Scientist: The site on this VapC family toxin, from a type II toxin-antitoxin system of Streptosporangiaceae, mixes greasy side chains with acidic ones. How does a small helical binder cover the first without stranding the second away from water?

The target: MDAGAVVQALVGEDADEIIDELSAVDWMSAPFLLDYEVHNVLRKMVFRCDIGADVAQEALDVYRELRISRHAVTSDMSCRIWTLRSNFSAYDASYVVLAETLDVPMVTTDKRLADAVRKHTGVGITDFGPAA

The 69-residue starting binder: GWEEIKAAIERVIEVARATGRLSADLFRELLRILNRFLASPDATPEEREEAEDLIRRLMKLWRRSLRSR

Computed backbone of the complex, before any changes:
């Protein structure tokens, strides 16, 4: 689960399908990077006036109660991230490689990331990009 | 036991659905209860799925309440 999907589930529009599609295992596994990215996404939304600061604070308070297993980068994962460097940023690859390692599908709201994952990896993907 | 906890949470969901409101404080407290149960070795696989379903339903209600403000 990447930070965009988490933030969409917390404060985004049309997130019921994201919430429905997540199992406790898939929903609850992420790299340690997730915490920093969630804070940064919410920070940007507040600065852009997409949400109020009070809404962002409530989202963070709820986020802290979510049961998320955080995973450190292993040597094997690090090698795999580097192998994928031509097609993914290291940040995106950290999520993709964790899903690959755990043999679980990845959930994202980023259609370009979803397309790249389908094209370059065997990771199953469910993408919830902006709905029409 | 779990059945009493589940029944209480389902009543909260019923009220929240009818009123369109679920406070962050109440949702966080229910999350703590459900996560404590999910961490317990006593939970059966069926009970774990029930708890996860309650979390998903509460989250949908909380975020709808949040967006309405």

Colleague: Mainly through its second and third helices. Every structure and outcome here is computed for the interface, not measured. Mutations are always in the binder, and each variant is compared with the parent sequence, the best design so far.

Scientist: With arginine 63 to leucine and arginine 67 to histidine, does the binder still hold on as well?

Colleague: No, it is predicted to hold far less well, with no reliable docking. In the third helix, Arg63 hydrogen-bonds to the target backbone at Gln8, Ala9 and Gly12, which leucine's side chain cannot do. The binder's Arg67 only grazes the target, so I suspect position 63.

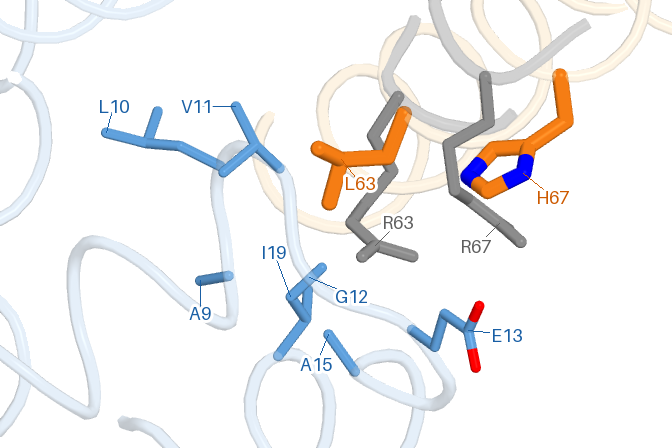
Arginine 63 to leucine and arginine 67 to histidine, overlaid on the parent's pose near target Ala9 to Glu13, with old side chains gray, new ones orange and target residues blue. The close-ups each come from a single predicted structure, whose polar contacts are dashed; some don't hold up in repeat predictions, and the text doesn't count them.

Scientist: Hypothetically, would lysine 60 to tyrosine make binding worse or better?

Colleague: Worse, by prediction. Tyrosine still lies against target Asp16 and Ile19, but the salt bridge to Asp20 disappears. This acidic patch probably prefers a positive charge.

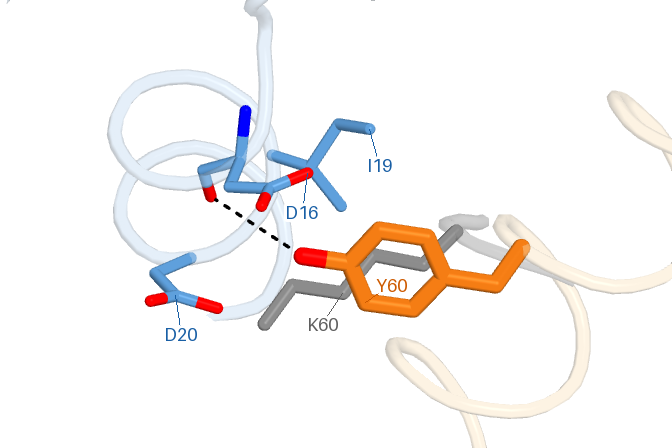
Lysine 60 to tyrosine beside target Asp16, Ile19 and Asp20.

Scientist: Should I expect arginine 28 to tyrosine to leave binding intact?

Colleague: Expect a large change for the worse, with no dependable pose. From the second helix, Arg28 rests on target Asp61, Val62 and Glu65. A broad, rigid ring may not fit there.

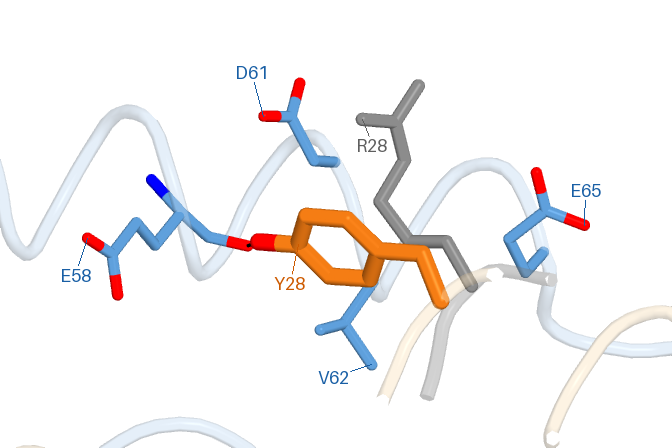
Arginine 28 to tyrosine near target Asp61, Val62 and Glu65.

Scientist: Good or bad for binding: arginine 32 to glycine with arginine 67 to lysine?

Colleague: Bad, as modelled. Lys67 gains a hydrogen bond to the backbone of target Gly12, but Gly32 gives up the salt bridge to target Glu65. Glycine also tends to loosen helices.

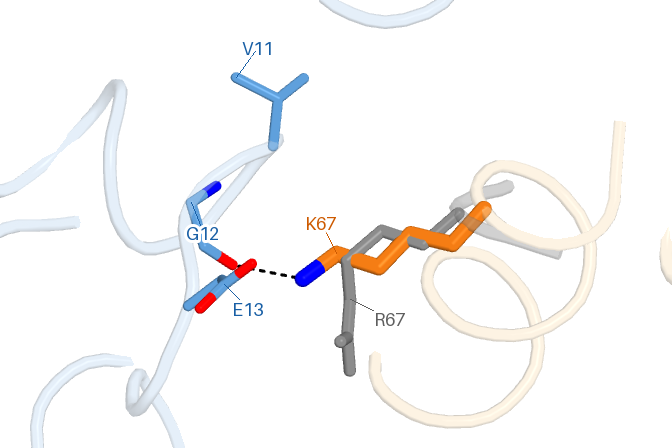
Arginine 67 to lysine near target Val11, Gly12 and Glu13.

Scientist: Can leucine 38 to alanine with arginine 56 to glutamine out-bind the parent sequence?

Colleague: No, it is predicted to fall far short, without a trustworthy placement. Leu38 leans on the target's Arg67, while Arg56 lies over target Ile19 and Asp20 and hydrogen-bonds to the Leu22 backbone. Both replacements are shorter, and either could be responsible.

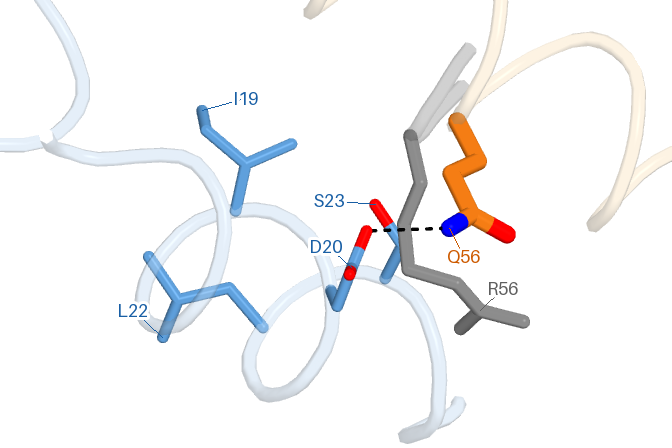
Arginine 56 to glutamine near target Ile19, Asp20, Leu22 and Ser23.

Scientist: How do you rate alanine 24 to threonine?

Colleague: It helps predicted binding greatly, and becomes the parent sequence. Alanine merely touches target Glu58; threonine keeps that contact and adds a hydrogen bond, as a hydroxyl beside a carboxylate can. Salt bridges also appear from Arg28 to target Glu65 and from Arg69 to target Asp54.

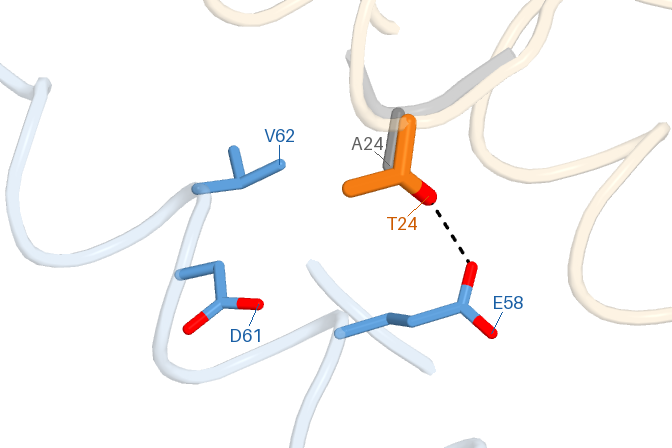
Alanine 24 to threonine beside target Glu58, Asp61 and Val62.

Scientist: Does the glutamate 14 to alanine variant hold on as well?

Colleague: Yes, about as well in the prediction, so the parent stays. Neither side chain, on the first helix, makes lasting contact with the target.

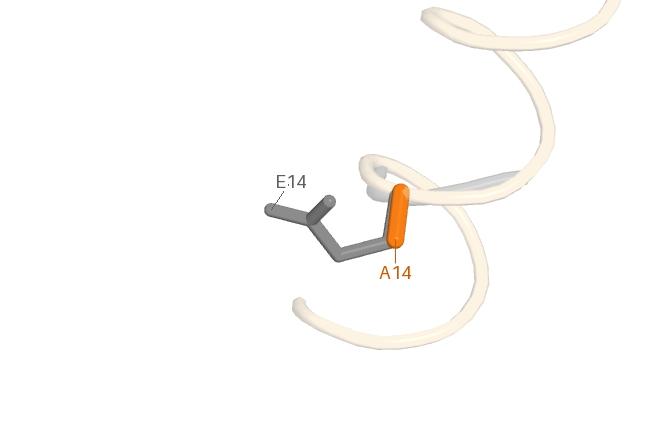
Glutamate 14 to alanine, with no target residue close enough to draw.

Scientist: Would threonine 24 to valine with leucine 66 to isoleucine be worse or better?

Colleague: Worse, as computed. Valine has threonine's shape but no hydroxyl, so its hydrogen bond to target Glu58 is gone. Ile66 also only brushes target Val55 and Glu58, where leucine sits snugly. This variant cannot separate those losses.

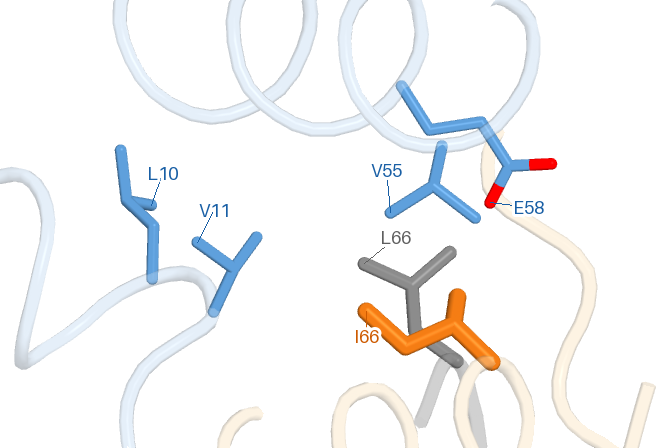
Leucine 66 to isoleucine near target Leu10, Val11, Val55 and Glu58.

Scientist: Should arginine 28 to isoleucine with glutamate 52 to lysine change binding?

Colleague: Yes, for the better in the model, and both carry forward. Ile28 loses the salt bridge to target Glu65 but still covers Asp61, Val62 and Glu65. On the third helix, Glu52 sits near the like charge of target Asp26; lysine forms a salt bridge there and hydrogen-bonds to the target's Ala24 backbone. The binder's Arg48 now pairs with Asp26 too. Relieving repulsion is a plausible cause, though neither mutation appears alone.

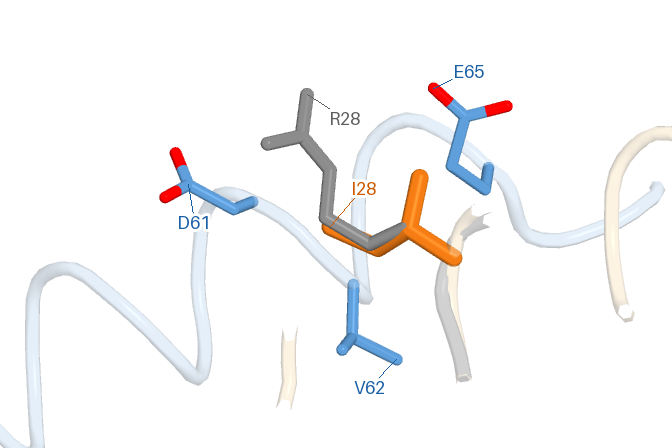
Arginine 28 to isoleucine against target Asp61, Val62 and Glu65.

Scientist: Good or bad: arginine 63 to glutamate with arginine 67 to glutamine?

Colleague: Very bad for predicted binding, and no convincing complex emerges. Glutamate cannot donate Arg63's hydrogen bonds to the target backbone. The binder's Arg67 by now forms a salt bridge with target Glu13, which neutral glutamine cannot keep.

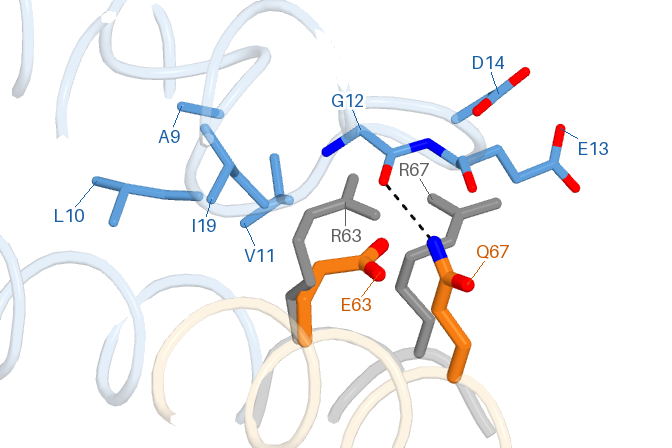
Arginine 63 to glutamate and arginine 67 to glutamine near target Ala9 to Asp14.

Scientist: Can tryptophan 2 to phenylalanine out-bind the parent?

Colleague: No, the prediction is a tie. This first-helix position has no persistent target contact with either ring.

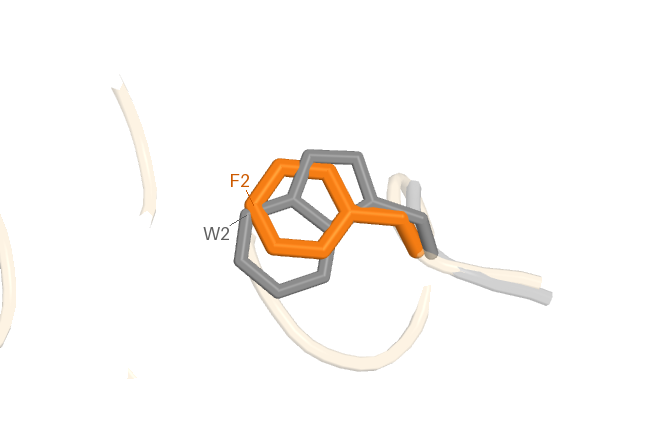
Tryptophan 2 to phenylalanine, with no target residue within drawing range.

Scientist: Rate leucine 30 to asparagine with arginine 63 to asparagine: helps, hurts or neutral?

Colleague: It helps, as modelled, and this is the new parent sequence. Asn63 hydrogen-bonds to the target backbone at Ala9, Leu10 and Gly12, exchanging arginine's Gln8 partner for Leu10. A compact amide apparently serves here without any charge. Position 30 stays off the interface, though it could contribute indirectly.

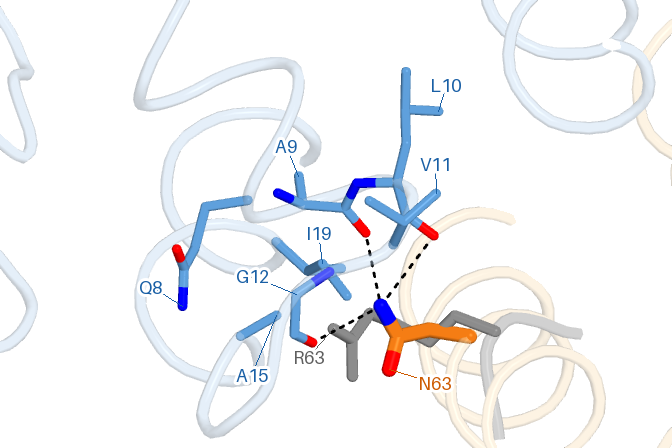
Arginine 63 to asparagine beside target Gln8 to Gly12.

Scientist: With lysine 52 to glutamine and arginine 56 to tyrosine, does it hold on as well?

Colleague: No, its predicted grip is weaker. Gln52 scarcely reaches target Asp26, and Tyr56 settles on target Ile19 and Ser23 without arginine's salt bridge to Asp20. Arg48 also lets go of Asp26. Losing positive charge along this acidic stretch probably matters.

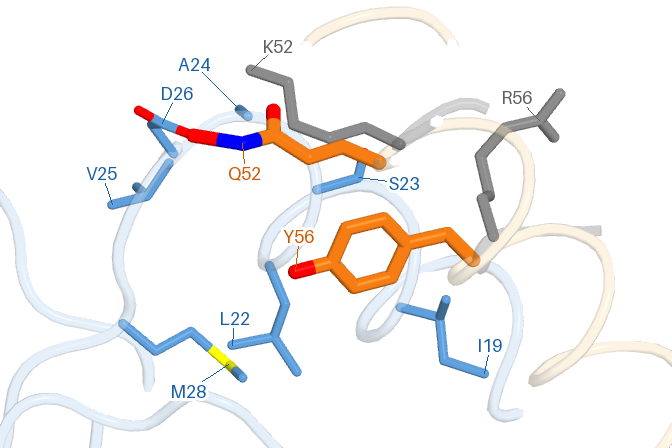
Lysine 52 to glutamine and arginine 56 to tyrosine near target Ile19 and Leu22 to Asp26.

Scientist: Would lysine 52 to methionine with methionine 59 to glutamate be worse or better?

Colleague: Far worse, by prediction. Met52 touches target Val25 and Asp26 but makes no salt bridge. Met59 nestles among target Ala9, Ile19 and Leu22, whereas glutamate retains only Ile19. Putting a charge in that greasy patch is likely costly.

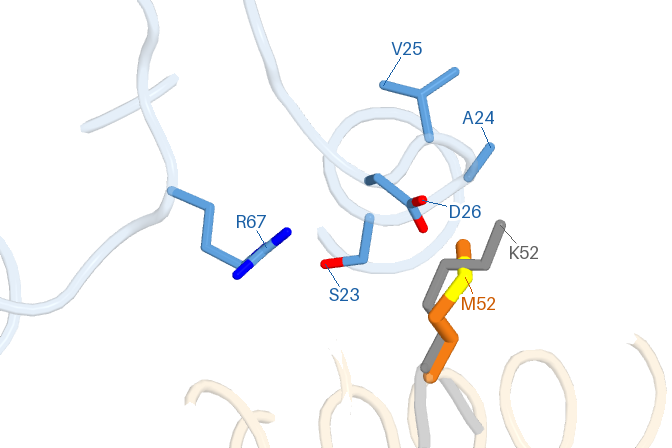
Lysine 52 to methionine near target Ser23 to Asp26.

Scientist: Should I expect isoleucine 28 to leucine with arginine 67 to histidine to leave binding intact?

Colleague: Yes, essentially intact in the model, and the parent stays. Leu28 covers the same target residues as isoleucine. His67 loses the salt bridge to target Glu13 but hydrogen-bonds to the Val11 and Gly12 backbone. That tolerance supports my suspicion of Leu63 earlier, although the parent differs.

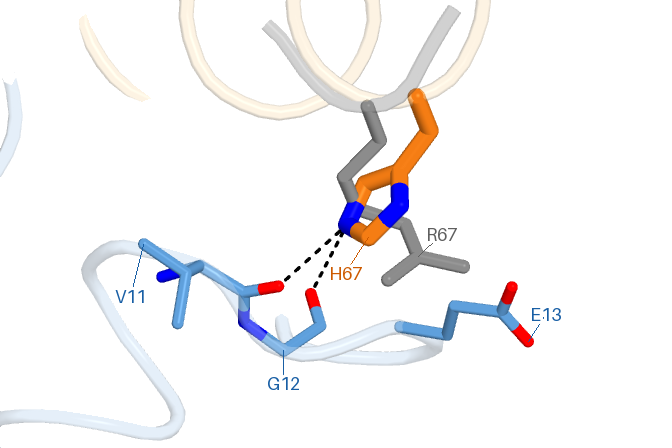
Arginine 67 to histidine beside target Val11, Gly12 and Glu13.

Scientist: Good or bad: lysine 60 to arginine?

Colleague: Neither, as computed. Arginine keeps the salt bridge to target Asp20 and adds one to Asp16, without a clear benefit. Either positive side chain seems sufficient, and lysine stays.

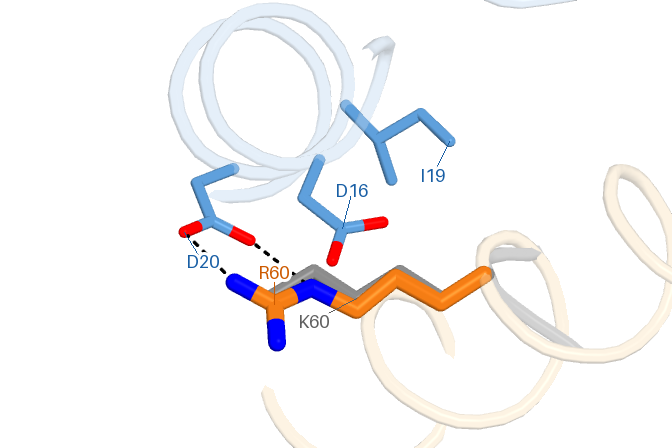
Lysine 60 to arginine beside target Asp16, Ile19 and Asp20.

Scientist: Can leucine 66 to isoleucine alone out-bind the parent?

Colleague: No, it is predicted to tie. Here isoleucine sits against target Val55 and Glu58 as leucine does. That suggests the earlier pairing with Val24 suffered mainly from the missing hydroxyl.

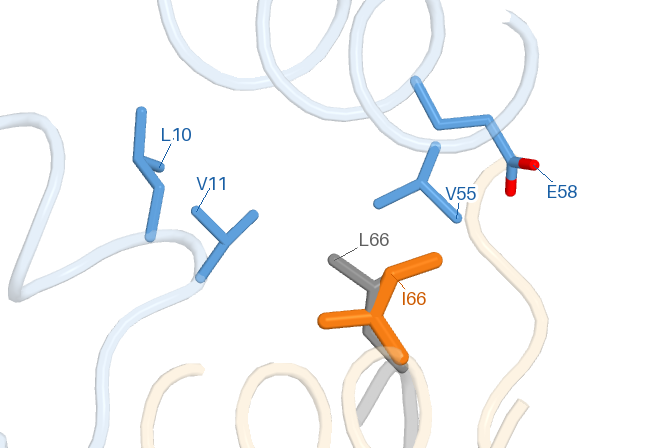
Leucine 66 to isoleucine near target Val55, Glu58, Leu10 and Val11.

Scientist: How do you rate asparagine 35 to tryptophan with asparagine 63 to histidine?

Colleague: It hurts predicted binding. Trp35 trades a hydrogen bond to the target's Glu65 backbone for a backbone bond with the target's Arg67, and neighboring Leu31 and Leu38 lose their contacts. His63 keeps the bond to target Gly12 but loses those to Ala9 and Leu10. Either ring may be too bulky.

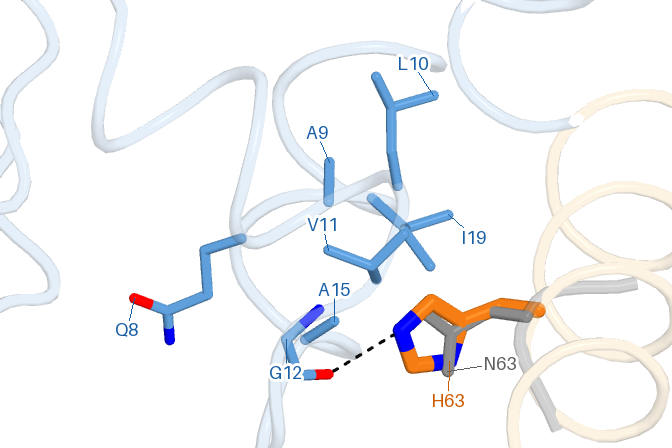
Asparagine 63 to histidine near target Gln8 to Gly12, Ala15 and Ile19.

Scientist: Does the phenylalanine 27 to threonine variant still hold on as well?

Colleague: Yes, about as well, as modelled. Threonine gives up the ring's contact with target Val62, but the binder's Met59 now touches that residue, perhaps compensating. The parent sequence stays.

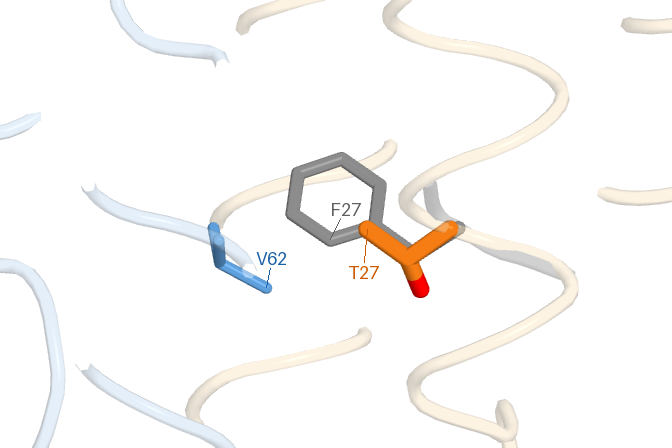
Phenylalanine 27 to threonine near target Val62.

Scientist: Which design comes out best overall?

Colleague: The one carrying Thr24, Ile28, Asn30, Lys52 and Asn63. It has a confidently modelled interface and is predicted to bind far better than the start.

Its sequence: GWEEIKAAIERVIEVARATGRLSTDLFIENLRILNRFLASPDATPEEREEAKDLIRRLMKLWNRSLRSR

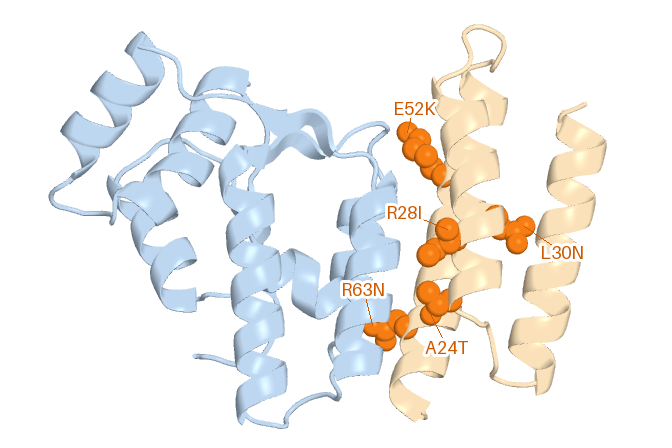
The final complex, with the target pale blue, the binder pale orange and side chains that differ from the start as orange spheres.

Scientist: So what does this target want from a binder?

Colleague: On the second helix, the predictions favor a hydroxyl at 24 for target Glu58, a branched aliphatic side chain at 28 over target Val62, and keeping Arg32, Asn35 and Leu38 around the target's Glu65 and Arg67. On the third, they favor positive charges at 52, 56 and 60 facing target Asp26 and Asp20, greasy side chains at 59 and 66, and asparagine or arginine at 63 to hydrogen-bond with the backbone around target Gly12. Binder positions 2, 14 and 27 tolerate the substitutions tried.

They argue against tyrosine at 28 or 60 and, less certainly because those mutations come paired, against acids at 52, 59 or 63, rings at 35, 56 or 63, and leucine at 63.